Biochemist: What is the target, and where does the antibody sit?

Structural biologist: It is the UPF0225 protein HGA08_02735 from Actinomycetes, and the antibody Fv is modelled against a face made mostly of strands. Every structure and outcome here is a computational prediction, not an assay result.

Biochemist: The target sequence is: MTDSSPAHTAPHRPEDTDRCPCGSGEQFGRCCGPRLDGTSPAPTAEALMRSRYTAFAVGDSGYLLRSWHPRTRPSTLEPDPRQHWISLQIFGTEAGGLFDQSGVVEFRATYRFEGRRGVLAECSRFARVNGDWFYVDGDIET

The starting Fv is: VH: EVTLKESGPALVKPTQTLTLTCTFSGFPLSDLLTRIGWIRQPPGKALEWLANINRNDEKYYNPSLKNRLTISKDTSKNQVVLTMTNMDPVDTATYYCARLNILGIAVWGQGTMVTVSS VL: DIQMTQSPSSLSASVGDRVTITCLASEDIGYGLAWYQQKPGKAPKLLIYEADILQSGVPSRFSGSGSGTDYTLTISSLQPEDFATYYCQQTFSGLTTFGGGTKVEIK

A model of the two together, with the target as the first chain:
């Protein structure tokens, strides 16, 4: 018995063999997939940033809230369905390695909103809590 | 309000070292997005990037000039300093400091004209 | 090292004309391109970033297009205040290279 998927109004998860939405050049199952499904937490601030971008791109708000630092986490998160993420470029990092307790990731992420291109340029802060990386907050270019 | 101001000599003799200071107000150099750079423009010619420095002291130089350039910062004074050695008349230009970001440059200093002649 | 080649180096046009300026990158820079306007004696002014996004306060007659290696700045109906020199800049790998500039003269 085979299921054919009906048209969905929400974004959906890539196949493990698809290119990862984060633009690393790796397959989803070897990049952000294990972060999102909880089988392999992000080992670095950059890996967390990539996984959070992928979560935005696929509409996984649960992962976004789980990976948000408890002190700064919003009470709700409702992605705008008109906003379609296109690409991510990591511009640089400061700390955030395997043995660091904090890190910074500077990136640009492009999106399309109601047919027009937009960009989010942010310098994001990350911190470890009990060994796991979390997004704290960031400074956004306008 | 964010402002940037260049200071330094208006006239430099050939072979001397030029030192320019960029002084900022309206943001601390410790901000995550703070990246300060220098761009020059010879009279009637194109813009040429020289160097930049970010909050974590990472420094980038124009490869054609890197042996002559040094950039540094003093976070306590909100200053970024550019030093350029062995000045030559072809280095006559307006020198700008600017607050850079990865999307482009929206905030420029007024520029300072440096003339290199005997 | 990413080189930016801008053309033409100068042009003359009348008020109301459509003006097109091109910028070529020596390698793929995606959308990482900015355009600047500079009037004599002034610092450059950012017009467009990310190849096609208008900076706040820039008139809608200015537009950008392109990705990869080929980029275009268009002024759809040239105005007297658009007399200036225009520069492109790659922003893909840092703010390291500008094009040679295009001087736009109004007849």
């Amino acid at each position: 018995m085979t299921d054919s998927s009906p048209a969905h109004t929400a974004p959906h998860r890539p196949e493990d063999t698809d290119r990862c939405p984060c633009g690393s050049g790796e397959q989803f199952g070897r990049c952000c997939g294990p972060r999102l499904d909880g089988t392999s937490p992000a080992p670095t601030a950059e890996a967390l940033m990539r996984s959070r971008y992928t979560a935005f791109a696929v509409g996984d708000s649960g992962y976004l809230l789980r990976s948000w630092h408890p002190r700064t986490r919003p009470s709700t998160l409702e992605p705008d369905p008109r906003q379609h993420w296109i690409s991510l470029q990591i511009f640089g990092t400061e700390a955030g390695g395997l043995f660091d307790q904090s890190g910074v990731v500077e990136f640009r992420a492009t999106y399309r909103f109601e047919g027009r291109r937009g960009v989010l340029a942010e310098c994001s802060r990350f911190a470890r809590v009990n060994g796991d990386w979390f997004y704290v907050d960031g400074d956004i270019e306008t | 309000e964010v402002t940037l101001k260049e200071s330094g000599p208006a006239l430099v003799k050939p072979t001397q070292t030029l030192t320019l200071t960029c002084t900022f107000s309206g943001f601390p150099l410790s901000d995550l997005l703070t990246r300060i750079g220098w761009i020059r423009q010879p009279p009637g010619k194109a813009l040429e990037w020289l160097a930049n420095i970010n909050r974590n002291d990472e420094k980038y130089y124009n490869p054609s000039l890197k042996n002559r350039l040094t950039i540094s910062k003093d976070t306590s004074k909100n200053q970024v300093v550019l030093t350029m050695t062995n000045m030559d008349p072809v280095d006559t230009a307006t020198y700008y400091c600017a607050r850079l970001n990865i999307l482009g440059i929206a905030v420029w200093g007024q520029g300072t004209m440096v003339t290199v002649s005997s | 090292d990413i080189q930016m080649t801008q053309s033409p180096s100068s042009l003359s046009a009348s008020v109301g004309d459509r003006v097109t300026i091109t910028c070529l990158a020596s390698e793929d820079i995606g959308y990482g391109l900015a355009w600047y306007q500079q009037k004599p004696g002034k610092a450059p002014k950012l017009l467009i970033y990310e190849a096609d996004i208008l900076q706040s306060g820039v008139p809608s007659r200015f537009s950008g297009s392109g990705s990869g290696t080929d980029y275009t700045l268009t002024i759809s109906s040239l105005q007297p205040e658009d007399f200036a020199t225009y520069y492109c800049q790659q922003t893909f790998s840092g703010l390291t290279t500008f094009g040679g500039g295009t001087k736009v003269e109004i007849k």

Numbering runs sequentially along each chain. We call binder residues heavy or light, all others belong to the target, and the parent is the best design so far. In the first trial, does heavy L33G weaken the interaction?

Structural biologist: No, it is predicted to tighten. Heavy Leu33 in CDR-H1 rests against Cys123, Asp139 and Glu141, whereas glycine only grazes the target. The salt bridge from heavy Arg99 to Glu141 also goes, while heavy Asn101 gains a hydrogen bond to the Thr142 backbone. Glycine may let the loops settle differently, but the contacts do not clearly explain the gain. This becomes the parent.

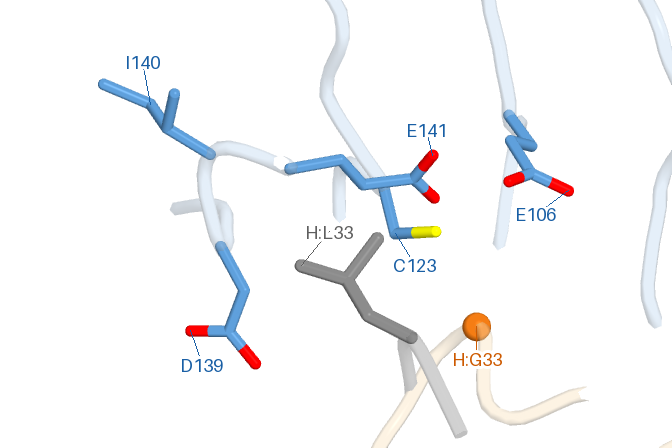
Heavy L33G near Cys123, Asp139 and Glu141, with the old side chain gray, the new residue orange and target residues blue. Each close-up shows one of several predicted models, with close polar atoms joined by dashes; the text follows the consensus of the predictions, so the two can differ.

Biochemist: In deciding what to keep, should we expect heavy I102N/light G32D to bind worse than the parent?

Structural biologist: Yes, far worse by prediction. Heavy Ile102 in CDR-H3 lies against Phe91, Glu106, Ala121 and Glu141, while light Gly32 in CDR-L1 brushes Arg108. The variant cannot be placed reliably. Losing a hydrophobic anchor is a plausible cause, but the two substitutions cannot be separated.

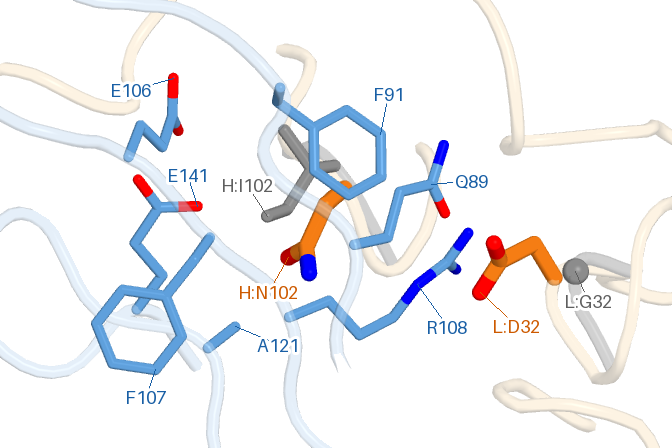
Heavy I102N/light G32D overlaid on the parent's pose, near Phe91, Arg108 and Ala121.

Biochemist: Summarise the consequence of heavy N101T/light E50Q.

Structural biologist: Enhanced predicted binding. In CDR-H3, heavy Thr101 contacts Glu141, replacing the asparagine's bond to Thr142. In CDR-L2, light Gln50 gives up the glutamate's salt bridges to Arg108 and Arg117 but keeps its other contacts. Heavy Arg99 regains Glu141, and heavy Ile102 forms a backbone hydrogen bond to Arg108. A better seated CDR-H3 may outweigh the lost charge pairs, though neither substitution can take sole credit. Both carry forward.

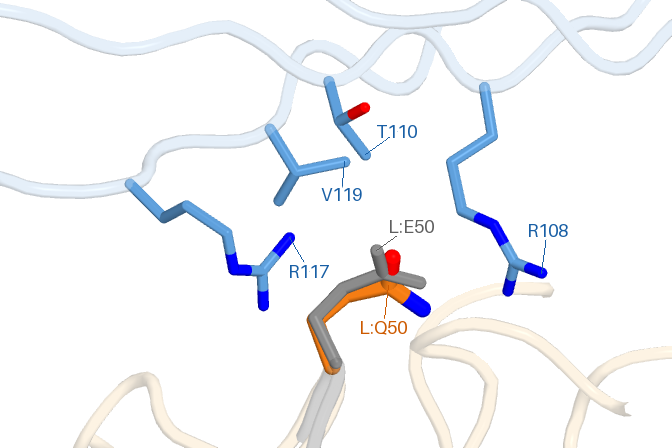
Light E50Q beside Arg108, Arg117 and Val119.

Biochemist: Which direction does affinity move with heavy L32R/R35L?

Structural biologist: Sharply downward, as computed. In the parent's CDR-H1, heavy Leu32 touches Val104, Cys123 and Arg125, and heavy Arg35 pairs with Glu106. No dependable binding mode emerges for the variant. It puts a positive charge near Arg125 and removes a salt bridge, and either could be costly.

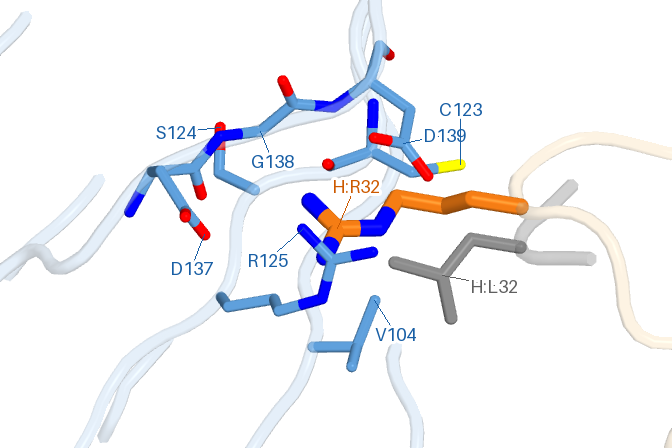
Heavy L32R overlaid on the parent's pose, near Val104, Cys123 and Arg125.

Biochemist: True or false: heavy R55W makes a weaker binder.

Structural biologist: False; predicted binding barely shifts. Heavy Arg55 in CDR-H2 forms a salt bridge with Glu94. Tryptophan instead spreads over Gly92, Thr93, Glu94, Val104 and Cys123 and hydrogen bonds to Glu106, while heavy Asn56 gains a bond to the Thr93 backbone. The broader contact may just offset the lost salt bridge. The parent stays.

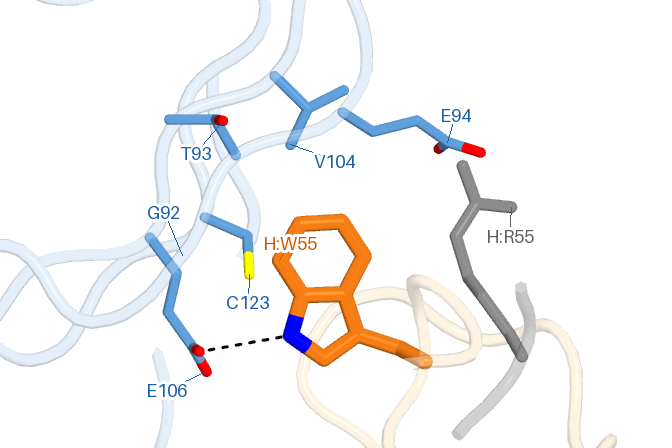
Heavy R55W beside Glu94, Val104 and Glu106.

Biochemist: Can you tell me whether heavy I102T damages the interface?

Structural biologist: Yes, binding is expected to suffer greatly. Threonine still touches Phe91 and Arg108 but loses Glu106, Ala121 and the backbone hydrogen bond. Heavy Arg99 and heavy Leu103 also let go of Glu141. Threonine branches like isoleucine but is smaller and polar, so it probably fills this spot poorly.

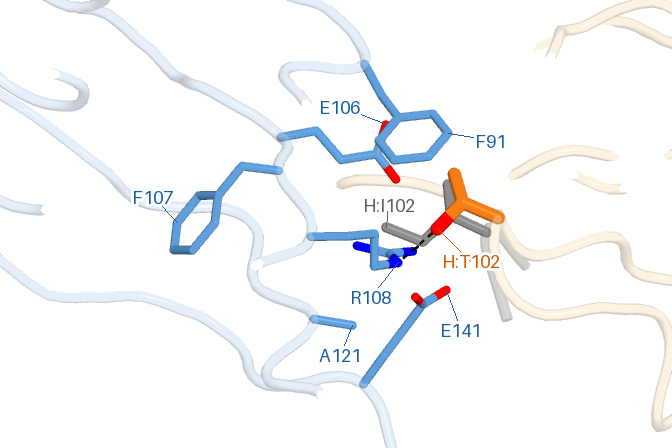
Heavy I102T among Phe91, Glu106, Arg108 and Ala121.

Biochemist: Does heavy L32F/I102M weaken the interaction?

Structural biologist: Yes, severely in the model. Heavy Phe32 meets the same residues as the leucine, and heavy Met102 keeps the isoleucine's contacts while adding Phe107 and Glu122. The contacts do not explain the drop. Crowding by the ring or methionine's flexibility could contribute, so touching more residues need not mean fitting better.

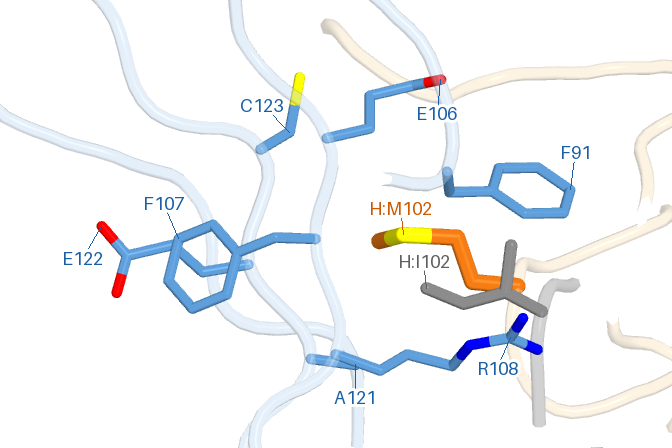
Heavy I102M near Phe91, Phe107, Ala121 and Glu122.

Biochemist: Should heavy I102L bind worse than the parent?

Structural biologist: Yes, it is predicted to bind far worse. Leucine keeps the backbone bond to Arg108 but trades packing against that residue for Phe107, and heavy Arg99 and heavy Leu103 again lose Glu141. Since leucine and isoleucine differ only in branching, shape appears to matter as well as hydrophobicity.

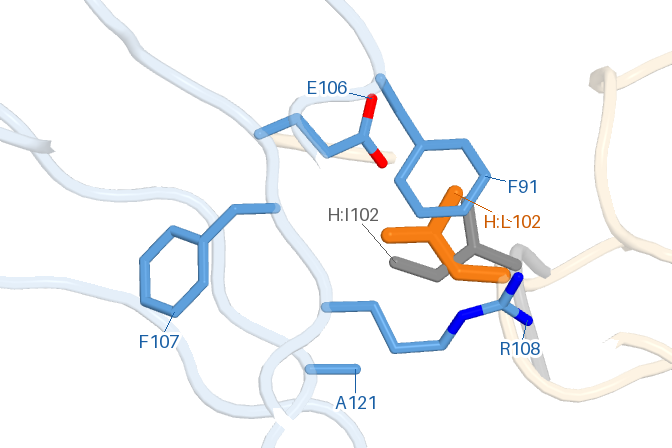
Heavy I102L among Phe91, Phe107 and Arg108.

Biochemist: Summarise the consequence of heavy L103D.

Structural biologist: Greatly reduced predicted binding. Heavy Leu103 in CDR-H3 nestles against Arg108, Val119, Ala121 and Glu141, and the aspartate variant finds no convincing position on the target. A carboxylate would probably be costly to bury against valine and alanine, and Glu141 may repel it.

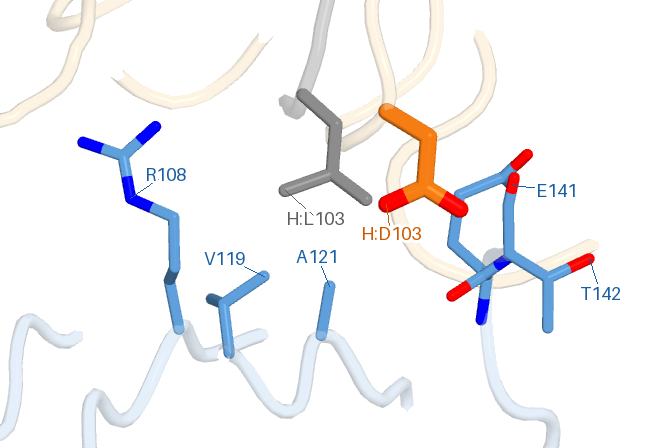
Heavy L103D overlaid on the parent's pose, near Val119, Ala121 and Glu141.

Biochemist: Which way does affinity move with light G94H?

Structural biologist: Upward, by prediction. Light Gly94 in CDR-L3 makes no consistent contact, whereas histidine leans on Phe91 and hydrogen bonds to its backbone. Heavy Arg35 now touches Phe91 too, although light Gln50 slips off Arg108. The gain plausibly comes from engaging an idle position. This is the new parent.

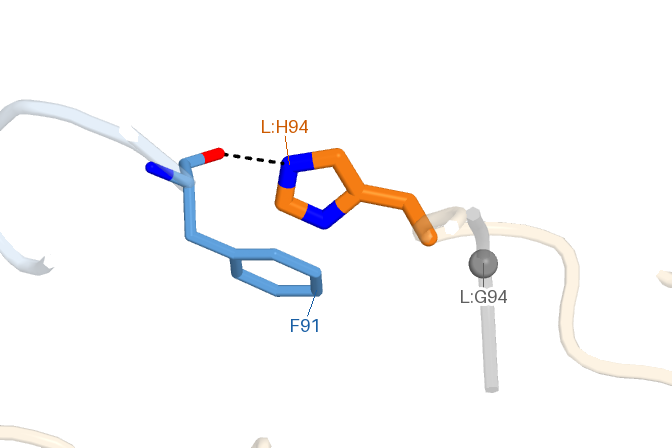
Light G94H beside Phe91.

Biochemist: True or false: light I53Y/H94N makes a weaker binder.

Structural biologist: True, it is modelled as weaker. Light Ile53 in CDR-L2 covers Gly118 and Val119; tyrosine keeps both and adds Arg117, bonding to its backbone. Light Asn94 retains the hydrogen bond to Phe91 but loses the packing. Heavy Arg35 also leaves Phe91, and heavy Leu103 leaves Val119. Those losses may outweigh the new bond, though either substitution could be responsible.

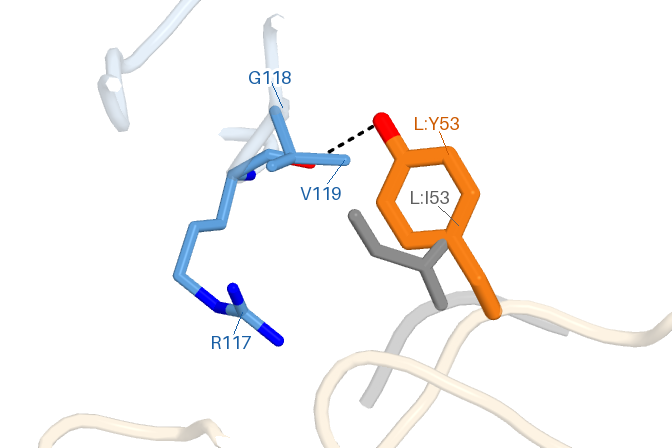
Light I53Y beside Arg117, Gly118 and Val119.

Biochemist: Can you tell me whether heavy R55W damages the interface of the current parent?

Structural biologist: No, here it is predicted to benefit binding. Tryptophan again exchanges the Glu94 salt bridge for broad packing and a hydrogen bond to Glu106, and heavy Asn56 again bonds to Thr93. Light Gln50 recovers Arg108. Only light His94 distinguishes this from the earlier trial, so the background may matter, though such similar contacts do not show why. The substitution carries forward.

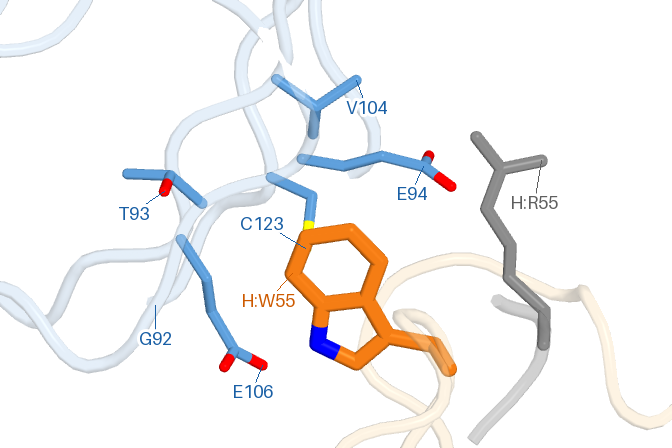
Heavy R55W beside Thr93, Glu94, Val104, Glu106 and Cys123.

Biochemist: Does light Y31D weaken the interaction?

Structural biologist: No, the computed interaction is essentially unaffected. Light Tyr31 in CDR-L1 lies against Thr110 and Arg117; aspartate drops Thr110 and forms a salt bridge with Arg117. Nearby, light Gln50 swaps a hydrogen bond with Arg117 for one with Arg108. Gains and losses seem to cancel, and the parent keeps its tyrosine.

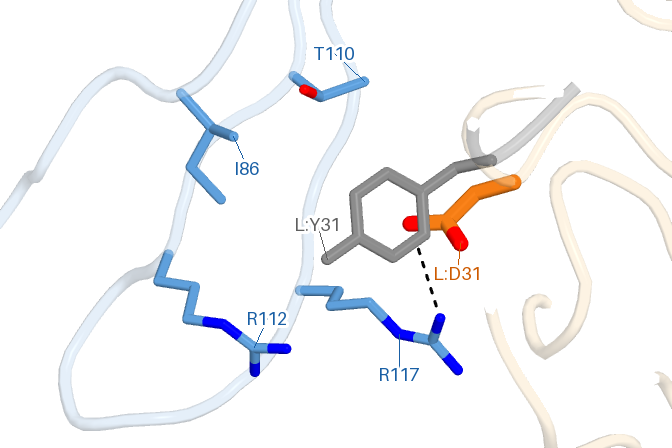
Light Y31D near Thr110, Arg112 and Arg117.

Biochemist: Should heavy I102E/light Y31R bind worse than the parent?

Structural biologist: Yes, much worse in the prediction, with no trustworthy arrangement of the complex. Heavy Glu102 would bring a negative charge beside Phe91 and Glu106, and light Arg31 a positive one beside Arg117. Either mismatch could account for it.

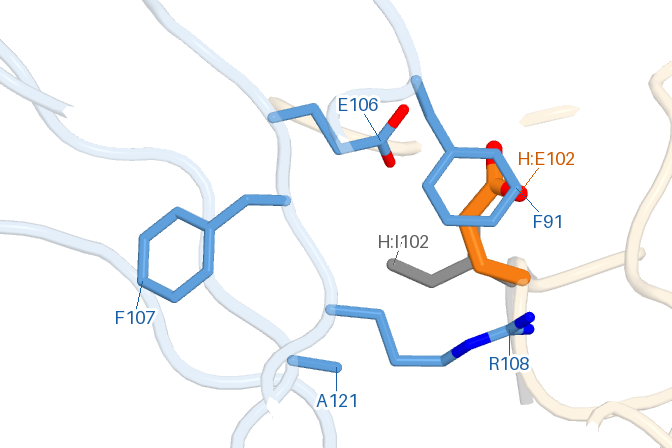
Heavy I102E overlaid on the parent's pose, near Phe91, Glu106 and Arg108.

Biochemist: Summarise the consequence of heavy N56K.

Structural biologist: Strongly reduced binding, as modelled. Lysine keeps this CDR-H2 position's bond to the Thr93 backbone and touches Glu94 without forming a salt bridge. Meanwhile heavy Trp55 loses Thr93, Glu94 and Val104, suggesting that the longer side chain dislodges its neighbour.

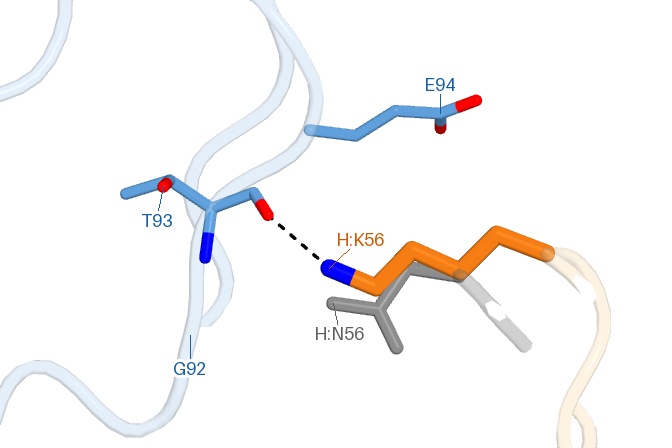
Heavy N56K beside Gly92, Thr93 and Glu94.

Biochemist: Which design ranks best overall?

Structural biologist: The one with heavy L33G/R55W/N101T and light E50Q/G94H. It is predicted to bind far better than the start, with a confidently modelled interface.

Its sequence is: VH: EVTLKESGPALVKPTQTLTLTCTFSGFPLSDLGTRIGWIRQPPGKALEWLANINWNDEKYYNPSLKNRLTISKDTSKNQVVLTMTNMDPVDTATYYCARLTILGIAVWGQGTMVTVSS VL: DIQMTQSPSSLSASVGDRVTITCLASEDIGYGLAWYQQKPGKAPKLLIYQADILQSGVPSRFSGSGSGTDYTLTISSLQPEDFATYYCQQTFSHLTTFGGGTKVEIK

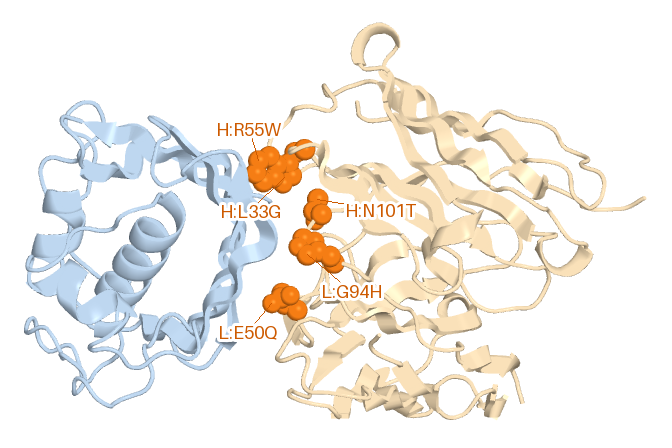
The whole final complex, with the target pale blue, the binder pale orange and side chains that differ from the start as orange spheres.

Biochemist: What does this target want from a binder?

Structural biologist: The predictions favor a hydrophobic CDR-H3 centre: isoleucine specifically at heavy 102, against Phe91 and Ala121, and leucine at heavy 103, over Val119. Around it they favor glycine at heavy 33, rings that both pack and hydrogen bond at heavy 55 and light 94, and heavy Thr101 together with light Gln50. The best design also retains heavy Leu32 and salt bridges from heavy Arg35 to Glu106, heavy Arg99 to Glu141 and light Asp52 to Arg117. Light 31 accepts tyrosine or aspartate.

They disfavor polar or reshaped side chains at heavy 102, a negative charge at heavy 103 and lysine beside heavy Trp55. The paired trials also suggest, less firmly, keeping positive charges away from the target's arginines.